Target, 2-epi-5-epi-valiolone epimerase from Solirubrobacterales: MAGLVGIQHVSSTVRDLGETLGWYRDVLGVEPFMTMEAEGPELSAGLRVPGAALDVAFLKVGGAWIELIEYVKPDDTNDDVVLRRCDHGAAHICFEVEDIQAAYQHLLAHDVDCYNEPTYVPAGPLEGAWFLYFDGPEGLKYELHQMPEGWAE

Starting minibinder: SDEDEMFDFALRFIELSAKNNIKVKIYAFFSPEFRERFRRELEKIDGKNIRVSFVDSVDDVFPRRR

Co-folded model of the target and the binder:
């Protein structure tokens, strides 16, 4: 394999891009810098999704890029499967924060489904860190992480 | 800055889309200064398959239902 140089972006496919972007803005404080409508035979072939028509949004969080995609076509997508965090193939996005306690209170104030209070890491390579799992819309899975003091030093 | 990096990403995406005849309609959420820069760069691109609109918010693209 040719050398990977980094993760260019992470992507989530969503049922309703407008509602998901509203949640990102109102809850996470992040807005897209670009959205687009895209379709065509080369796109459909590359995706292996015949007749694909997409609404796509690009967001930037710190040094990371996030892509959100709604498939406008096909419009018969099956919404019956929402993976549990323990199911094979499940994924989440973890955001780093400077003050996880303040972030937790903010999420609660917006009725976000936070799993519990931030959890302290008492030992190991990440001793002094805190983490918090929470859910977004449509079964999207997230985490906050506050790194130990001095981690980047 | 973050807006510089977003601008570079968006512009390169448009250039590659035009070069590869990819049909896209783009909504861009840039400050007035970057919109001016964007328009100047877009004049240099021969992209009849590309449409770019500047918008102020998500609601301009995806109107909320009431």
């Amino acid at each position: 394999m040719a050398g990977l140089v980094g993760i260019q972006h992470v992507s989530s496919t969503v049922r309703d891009l407008g509602e998901t972007l509203g949640w990102y803005r109102d809850v996470l404080g992040v807005e897209p810098f670009m959205t687009m409508e895209a379709e065509g035979p080369e796109l459909s072939a590359g995706l292996r999704v015949p007749g694909a028509a997409l609404d796509v949004a690009f967001l930037k969080v710190g040094g990371a890029w996030i892509e959100l995609i709604e498939y406008v076509k096909p419009d018969d997508t099956n919404d019956d499967v929402v993976l549990r965090r323990c199911d094979h193939g499940a994924a989440h996005i973890c955001f780093e924060v400077e003050d996880i306690q303040a972030a937790y209170q903010h999420l609660l104030a917006h009725d976000v489904d936070c799993y519990n209070e931030p959890t302290y890491v008492p030992a190991g390579p990440l001793e002094g860190a805190w983490f918090l799992y929470f859910d977004g819309p449509e079964g999207l899975k997230y985490e906050l992480h506050q790194m130990p003091e001095g981690w980047a030093e | 800055s973050d807006e510089d990096e977003m601008f570079d990403f968006a512009l390169r995406f448009i250039e590659l889309s035009a070069k590869n005849n990819i049909k896209v309609k783009i909504y861009a959420f840039f400050s007035p200064e970057f919109r001016e820069r964007f328009r100047r760069e877009l004049e240099k691109i021969d992209g009849k398959n590309i449409r770019v609109s500047f918008v102020d918010s998500v609601d301009d693209v995806f109107p909320r239902r009431r």

The site centres on the target strand running from Phe33 to Glu39. The binder pairs a strand with it, lays a helix over target Phe33, Met34, Phe58, Lys60 and Trp65, and reaches the target's Leu17–Arg25 helix with its C-terminal loop. All structures and binding changes here come from computational prediction, not experiment.

## Candidate 1

How does the starting binder, our initial working design, respond to Met6His/Ala10Leu/Asp59Asn/Arg64Gln?

Prediction: It scores far lower. No reliable complex emerges, so explanations are tentative. The substitutions alter helix residues facing target Phe33 and Met34 and remove charges that paired with target Arg25 and Asp26.

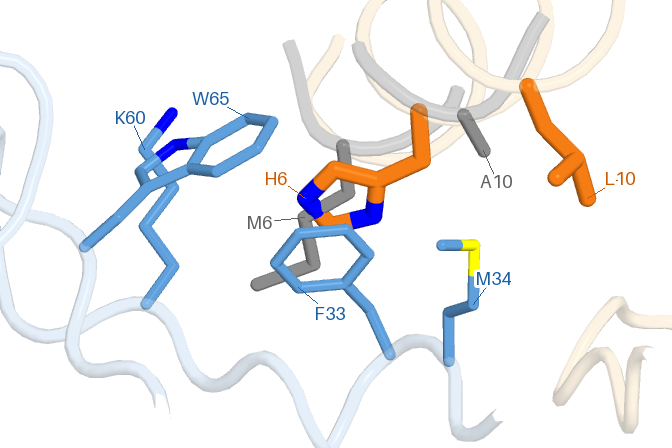
Met6His and Ala10Leu near target Phe33, Met34, Lys60 and Trp65, with old side chains gray, new ones orange and target residues blue. Each close-up shows one of several predicted models, with close polar atoms joined by dashes; the text follows the consensus of the predictions, so the two can differ.

## Candidate 2

What follows from Asp2Val/Phe9Tyr/Arg66His?

Prediction: Affinity is predicted to fall. Val2 cannot keep the helix's salt bridge from Asp2 to target Lys60. Tyr9 retains phenylalanine's packing partners, and position 66 holds no lasting contact either way. The lost bridge is only a suspect.

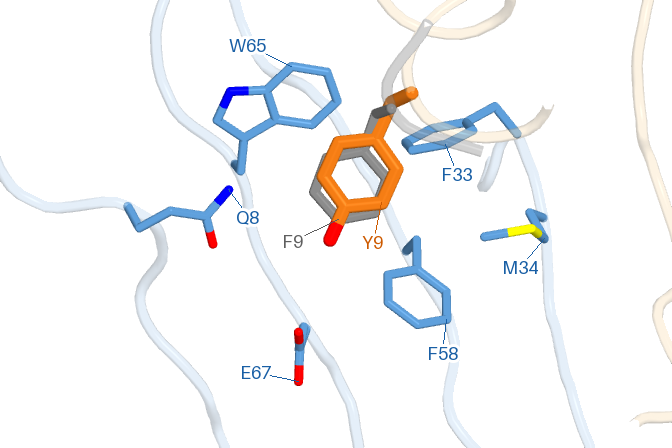
Phe9Tyr among target Phe33, Met34, Phe58 and Trp65.

## Candidate 3

What about Lys23Tyr/Lys25Met/Phe30Ile/Arg64His?

Prediction: A much weaker binder is expected. Its placement is uncertain. Two strand lysines near target Glu37 and Glu39 disappear, as does the loop ring that rested on target Phe33; either loss could matter.

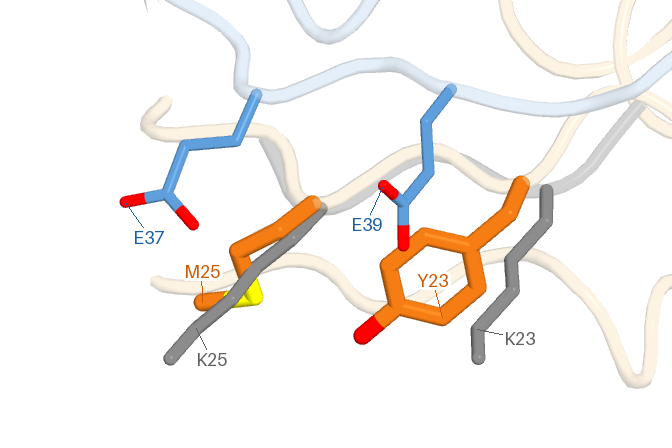
Lys25Met and Lys23Tyr beside target Glu37 and Glu39.

## Candidate 4

Does Phe9Tyr/Phe29Ile make a difference?

Prediction: It scores about level with the working design, which stays. Tyr9 loses target Met34 but keeps its aromatic neighbours. On the strand, Ile29 gives up target Met34 and Thr35 while preserving the backbone hydrogen bond to target Phe33, suggesting that a ring is dispensable there.

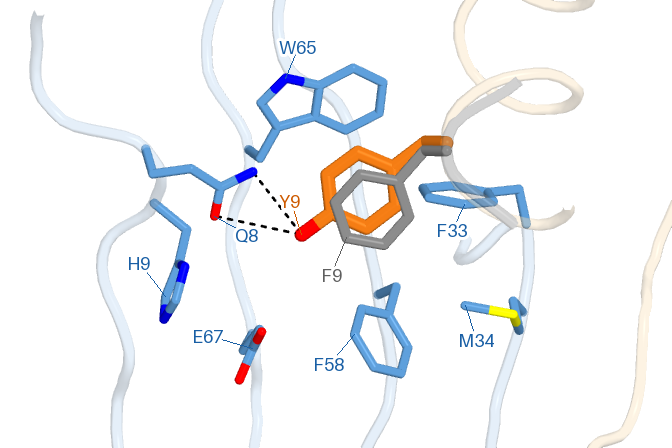
Phe9Tyr with target Phe33, Met34, Phe58 and Trp65.

## Candidate 5

Where does Asp2Lys/Ala28Met/Phe30Tyr lead?

Prediction: Predicted affinity falls sharply. Lys2 puts a positive charge against target Lys60, replacing a salt bridge. Met28 reaches target Met34 and Tyr30 stays on target Phe33, but binder Glu5 and Phe13 lose packing, perhaps because the helix is displaced.

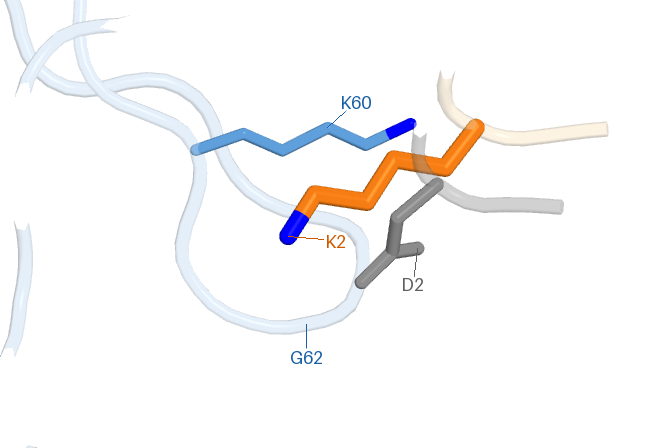
Asp2Lys near target Lys60 and Gly62.

## Candidate 6

How does Glu5Val/Lys25Arg/Phe62Met/Arg64Lys fare?

Prediction: It scores far below the working design. Arg25 on the binder preserves the strand contacts, but Val5 forfeits the salt bridge to target Lys60. In the loop, Met62 loses target Leu17 and Leu21, and Lys64 holds no partner. Both charge pairing and hydrophobic cover diminish.

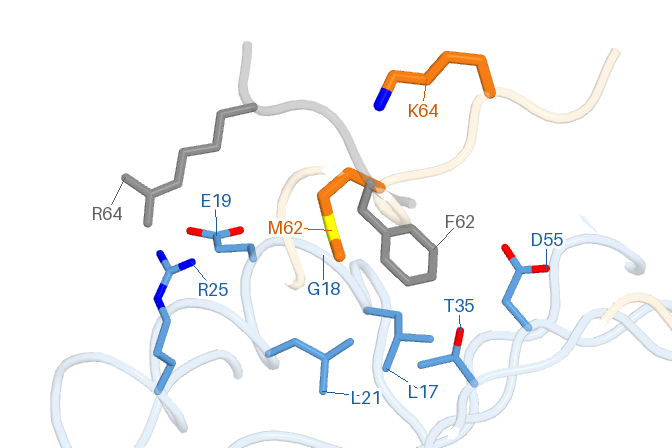
Phe62Met and Arg64Lys near target Leu17, Gly18, Leu21 and Arg25.

## Candidate 7

What does Asp2His/Met6Val/Ile26Glu/Phe30Ile do?

Prediction: Expected binding is much weaker. The model cannot place this binder confidently. Glu26 introduces charge where isoleucine covered target Met34, and smaller residues replace two that touched target Phe33, plausibly spoiling a nonpolar interface.

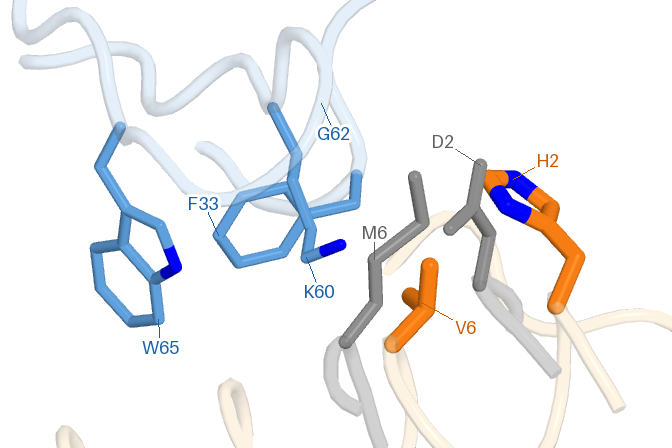
Met6Val and Asp2His near target Phe33, Lys60 and Trp65.

## Candidate 8

And Met6Arg/Phe9Leu, both in the helix?

Prediction: Predicted affinity drops steeply. Phe9 touched target Phe33, Met34, Phe58 and Trp65; Leu9 reaches only Trp65. Arg6 keeps target Phe33 but leaves the similarly charged Lys60. This patch probably suits a broad ring, though arginine may share responsibility.

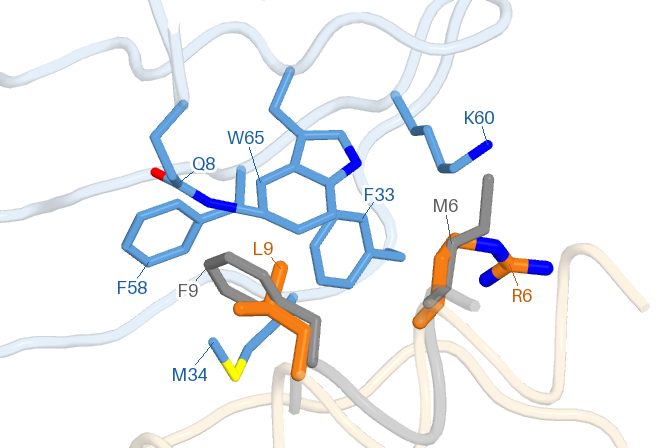
Phe9Leu and Met6Arg facing target Phe33, Phe58, Lys60 and Trp65.

## Candidate 9

What happens to the loop with Val61Ile/Arg64Gly?

Prediction: The candidate scores below the working design. The longer Ile61 gains packing on target Thr35. Gly64 sheds both a salt bridge to target Asp26 and a possible repulsion from target Arg25, while binder Phe13 loses target Met34. These mixed changes offer no clear cause.

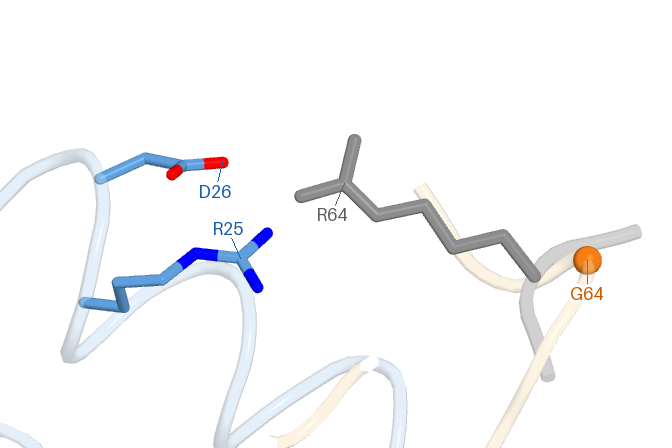
Arg64Gly near target Arg25 and Asp26.

## Candidate 10

How about Lys23Phe/Ile26Thr/Phe29Trp along the strand?

Prediction: It is expected to be a weaker binder. Phe23 gains a backbone hydrogen bond to target Glu39, Thr26 still meets target Met34, and Trp29 adds bulk without new partners. Meanwhile, binder Tyr27 loses its side-chain hydrogen bond to target Glu37 and Phe30 leaves target Phe33, possibly outweighing the gain.

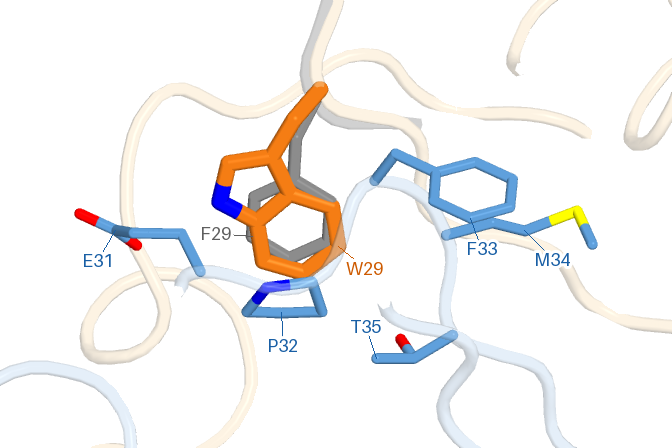
Phe29Trp against target Pro32, Phe33, Met34 and Thr35.

## Candidate 11

What comes of Asp2Ala/Phe13His/Phe29Ile/Arg64His?

Prediction: Predicted affinity rises, and this becomes the working design. His13 trades target Met34 for Phe58 while keeping Met36, and Ile29 retains its backbone bond. Binder Ile22, Lys23 and Ile26 gain packing on target Leu43, Glu39 and Met36, respectively, which may explain the rise. The salt bridges from positions 2 and 64 vanish, so neither appears essential.

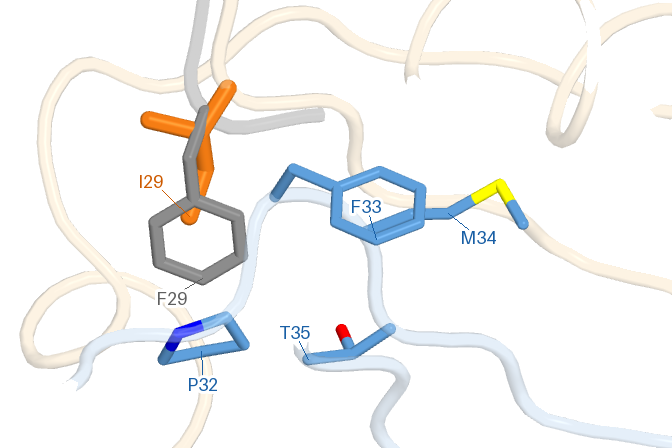
Phe29Ile alongside target Pro32, Phe33, Met34 and Thr35.

## Candidate 12

How does the new working design take Glu5Tyr/Tyr27His?

Prediction: It scores much lower. No dependable arrangement is found. Tyr5 removes the charge that paired with target Lys60, and His27 shortens a side chain that hydrogen-bonded to target Glu37. Their effects cannot be separated.

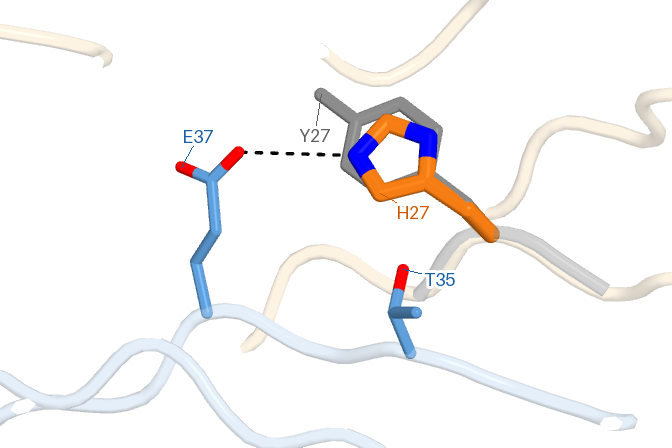
Tyr27His beside target Thr35 and Glu37.

## Candidate 13

What is the effect of Phe9Tyr/Val24Ala?

Prediction: A stronger binder is expected, and both substitutions carry forward. Tyr9 keeps the aromatic contacts, exchanges target Met34 for Gln8, and now hydrogen-bonds to target Glu67. On the strand, the smaller Ala24 meets target Met36 instead of Ala38, although binder Tyr27 loses its bond to target Glu37. Tyr9 brought no gain in candidates 2 and 4, so any benefit probably depends on its surroundings.

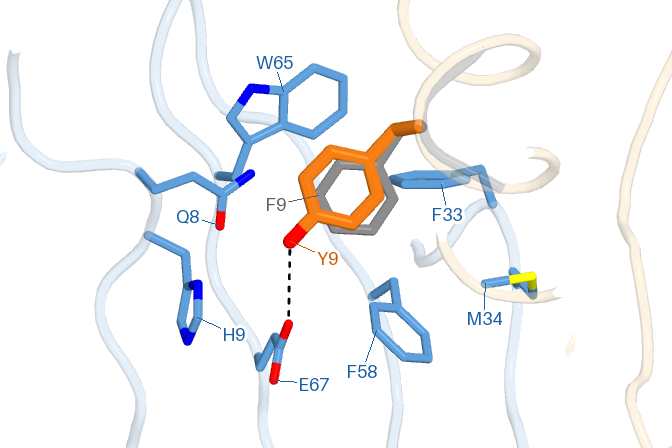
Phe9Tyr among target Gln8, Phe33, Phe58, Trp65 and Glu67.

## Candidate 14

What does Ala10Phe/Phe62Ile/Arg66Phe bring?

Prediction: Predicted affinity falls a long way. Ile62 only grazes the target's Leu17, Gly18 and Leu21, which phenylalanine covered, and Phe66 finds no partner. Phe10 keeps target Met34 but loses Phe33, and binder Glu5 and Tyr9 also lose packing, suggesting that the extra bulk disturbs the helix.

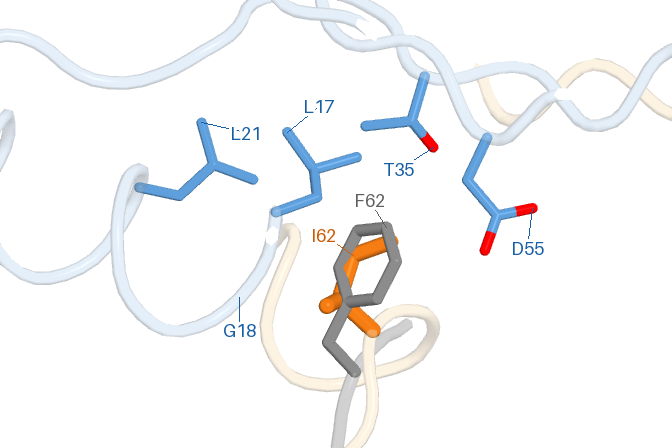
Phe62Ile near target Leu17, Gly18, Leu21 and Thr35.

## Candidate 15

Where does Ala10Asn/Arg65Gln leave us?

Prediction: Far below the working design in score. Asn10 sets a polar amide against target Met34 and loses target Phe33, as does binder Phe30. In the loop, Gln65 gives up arginine's contact with target Gly18. Position 10 may need to stay small, though it never changes alone.

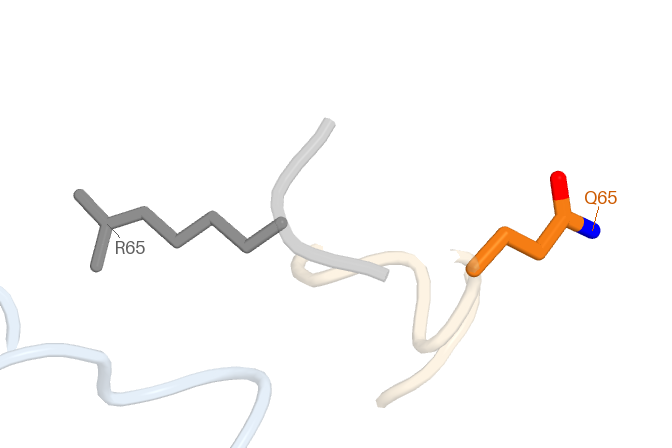
Arg65Gln, with the old binder laid onto the new pose and no target residue close enough to draw.

## Candidate 16

What results from His13Val/Tyr27Arg/Val58Leu?

Prediction: It scores above the working design and replaces it. Nonpolar Val13 adds target Met34 to Met36 and Phe58. Arg27 keeps its backbone bond to target Thr35 and forms a salt bridge with target Glu37. Leu58 extends the loop's packing from target Pro32 through Thr35. Together these plausibly outweigh the packing lost by binder Ala10 and Ile29.

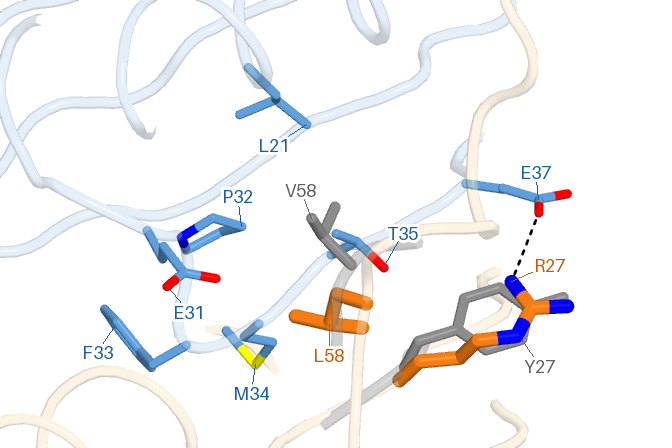
Val58Leu and Tyr27Arg along target Pro32, Phe33, Met34, Thr35 and Glu37.

## What this target wants

Candidate 16 is the best overall, with a confidently modelled interface and predicted binding far stronger than at the start. It carries Asp2Ala/Phe9Tyr/Phe13Val/Val24Ala/Tyr27Arg/Phe29Ile/Val58Leu/Arg64His.

Final sequence: SAEDEMFDYALRVIELSAKNNIKAKIRAIFSPEFRERFRRELEKIDGKNIRVSFVDSLDDVFPHRR

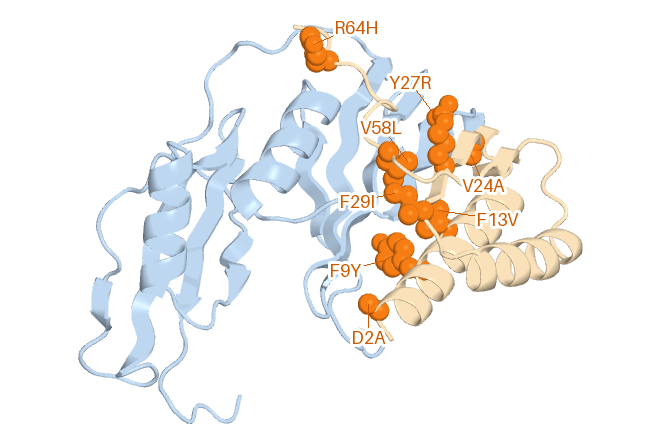
The final complex, target pale blue and binder pale orange, with side chains that differ from the start as orange spheres.

Since substitutions come in groups, individual preferences remain inferences. The predictions favor a binder strand whose positions 23, 25, 27 and 29 pair with the backbone of target Glu39, Glu37, Thr35 and Phe33. Positive side chains at 23 and 27 complement the two glutamates, while nonpolar Ala24 and Ile26 cover the target's methionines.

On the binder helix, they favor Glu5 against target Lys60, Met6 on target Phe33, an aromatic ring at 9 with a hydroxyl able to reach target Glu67, a small residue at 10 and a compact hydrophobe at 13. In the loop, they favor Leu58 over the target strand, Phe62 against target Leu17, and Asp59 and Arg65 pairing with target Arg25 and Asp55/Glu70, respectively.

Designs predicted to bind more weakly suggest what to avoid: positive charge beside target Lys60, loss of the acid at binder position 5, larger side chains at 10, polar ones at 26, and giving up the rings at 9 or 62.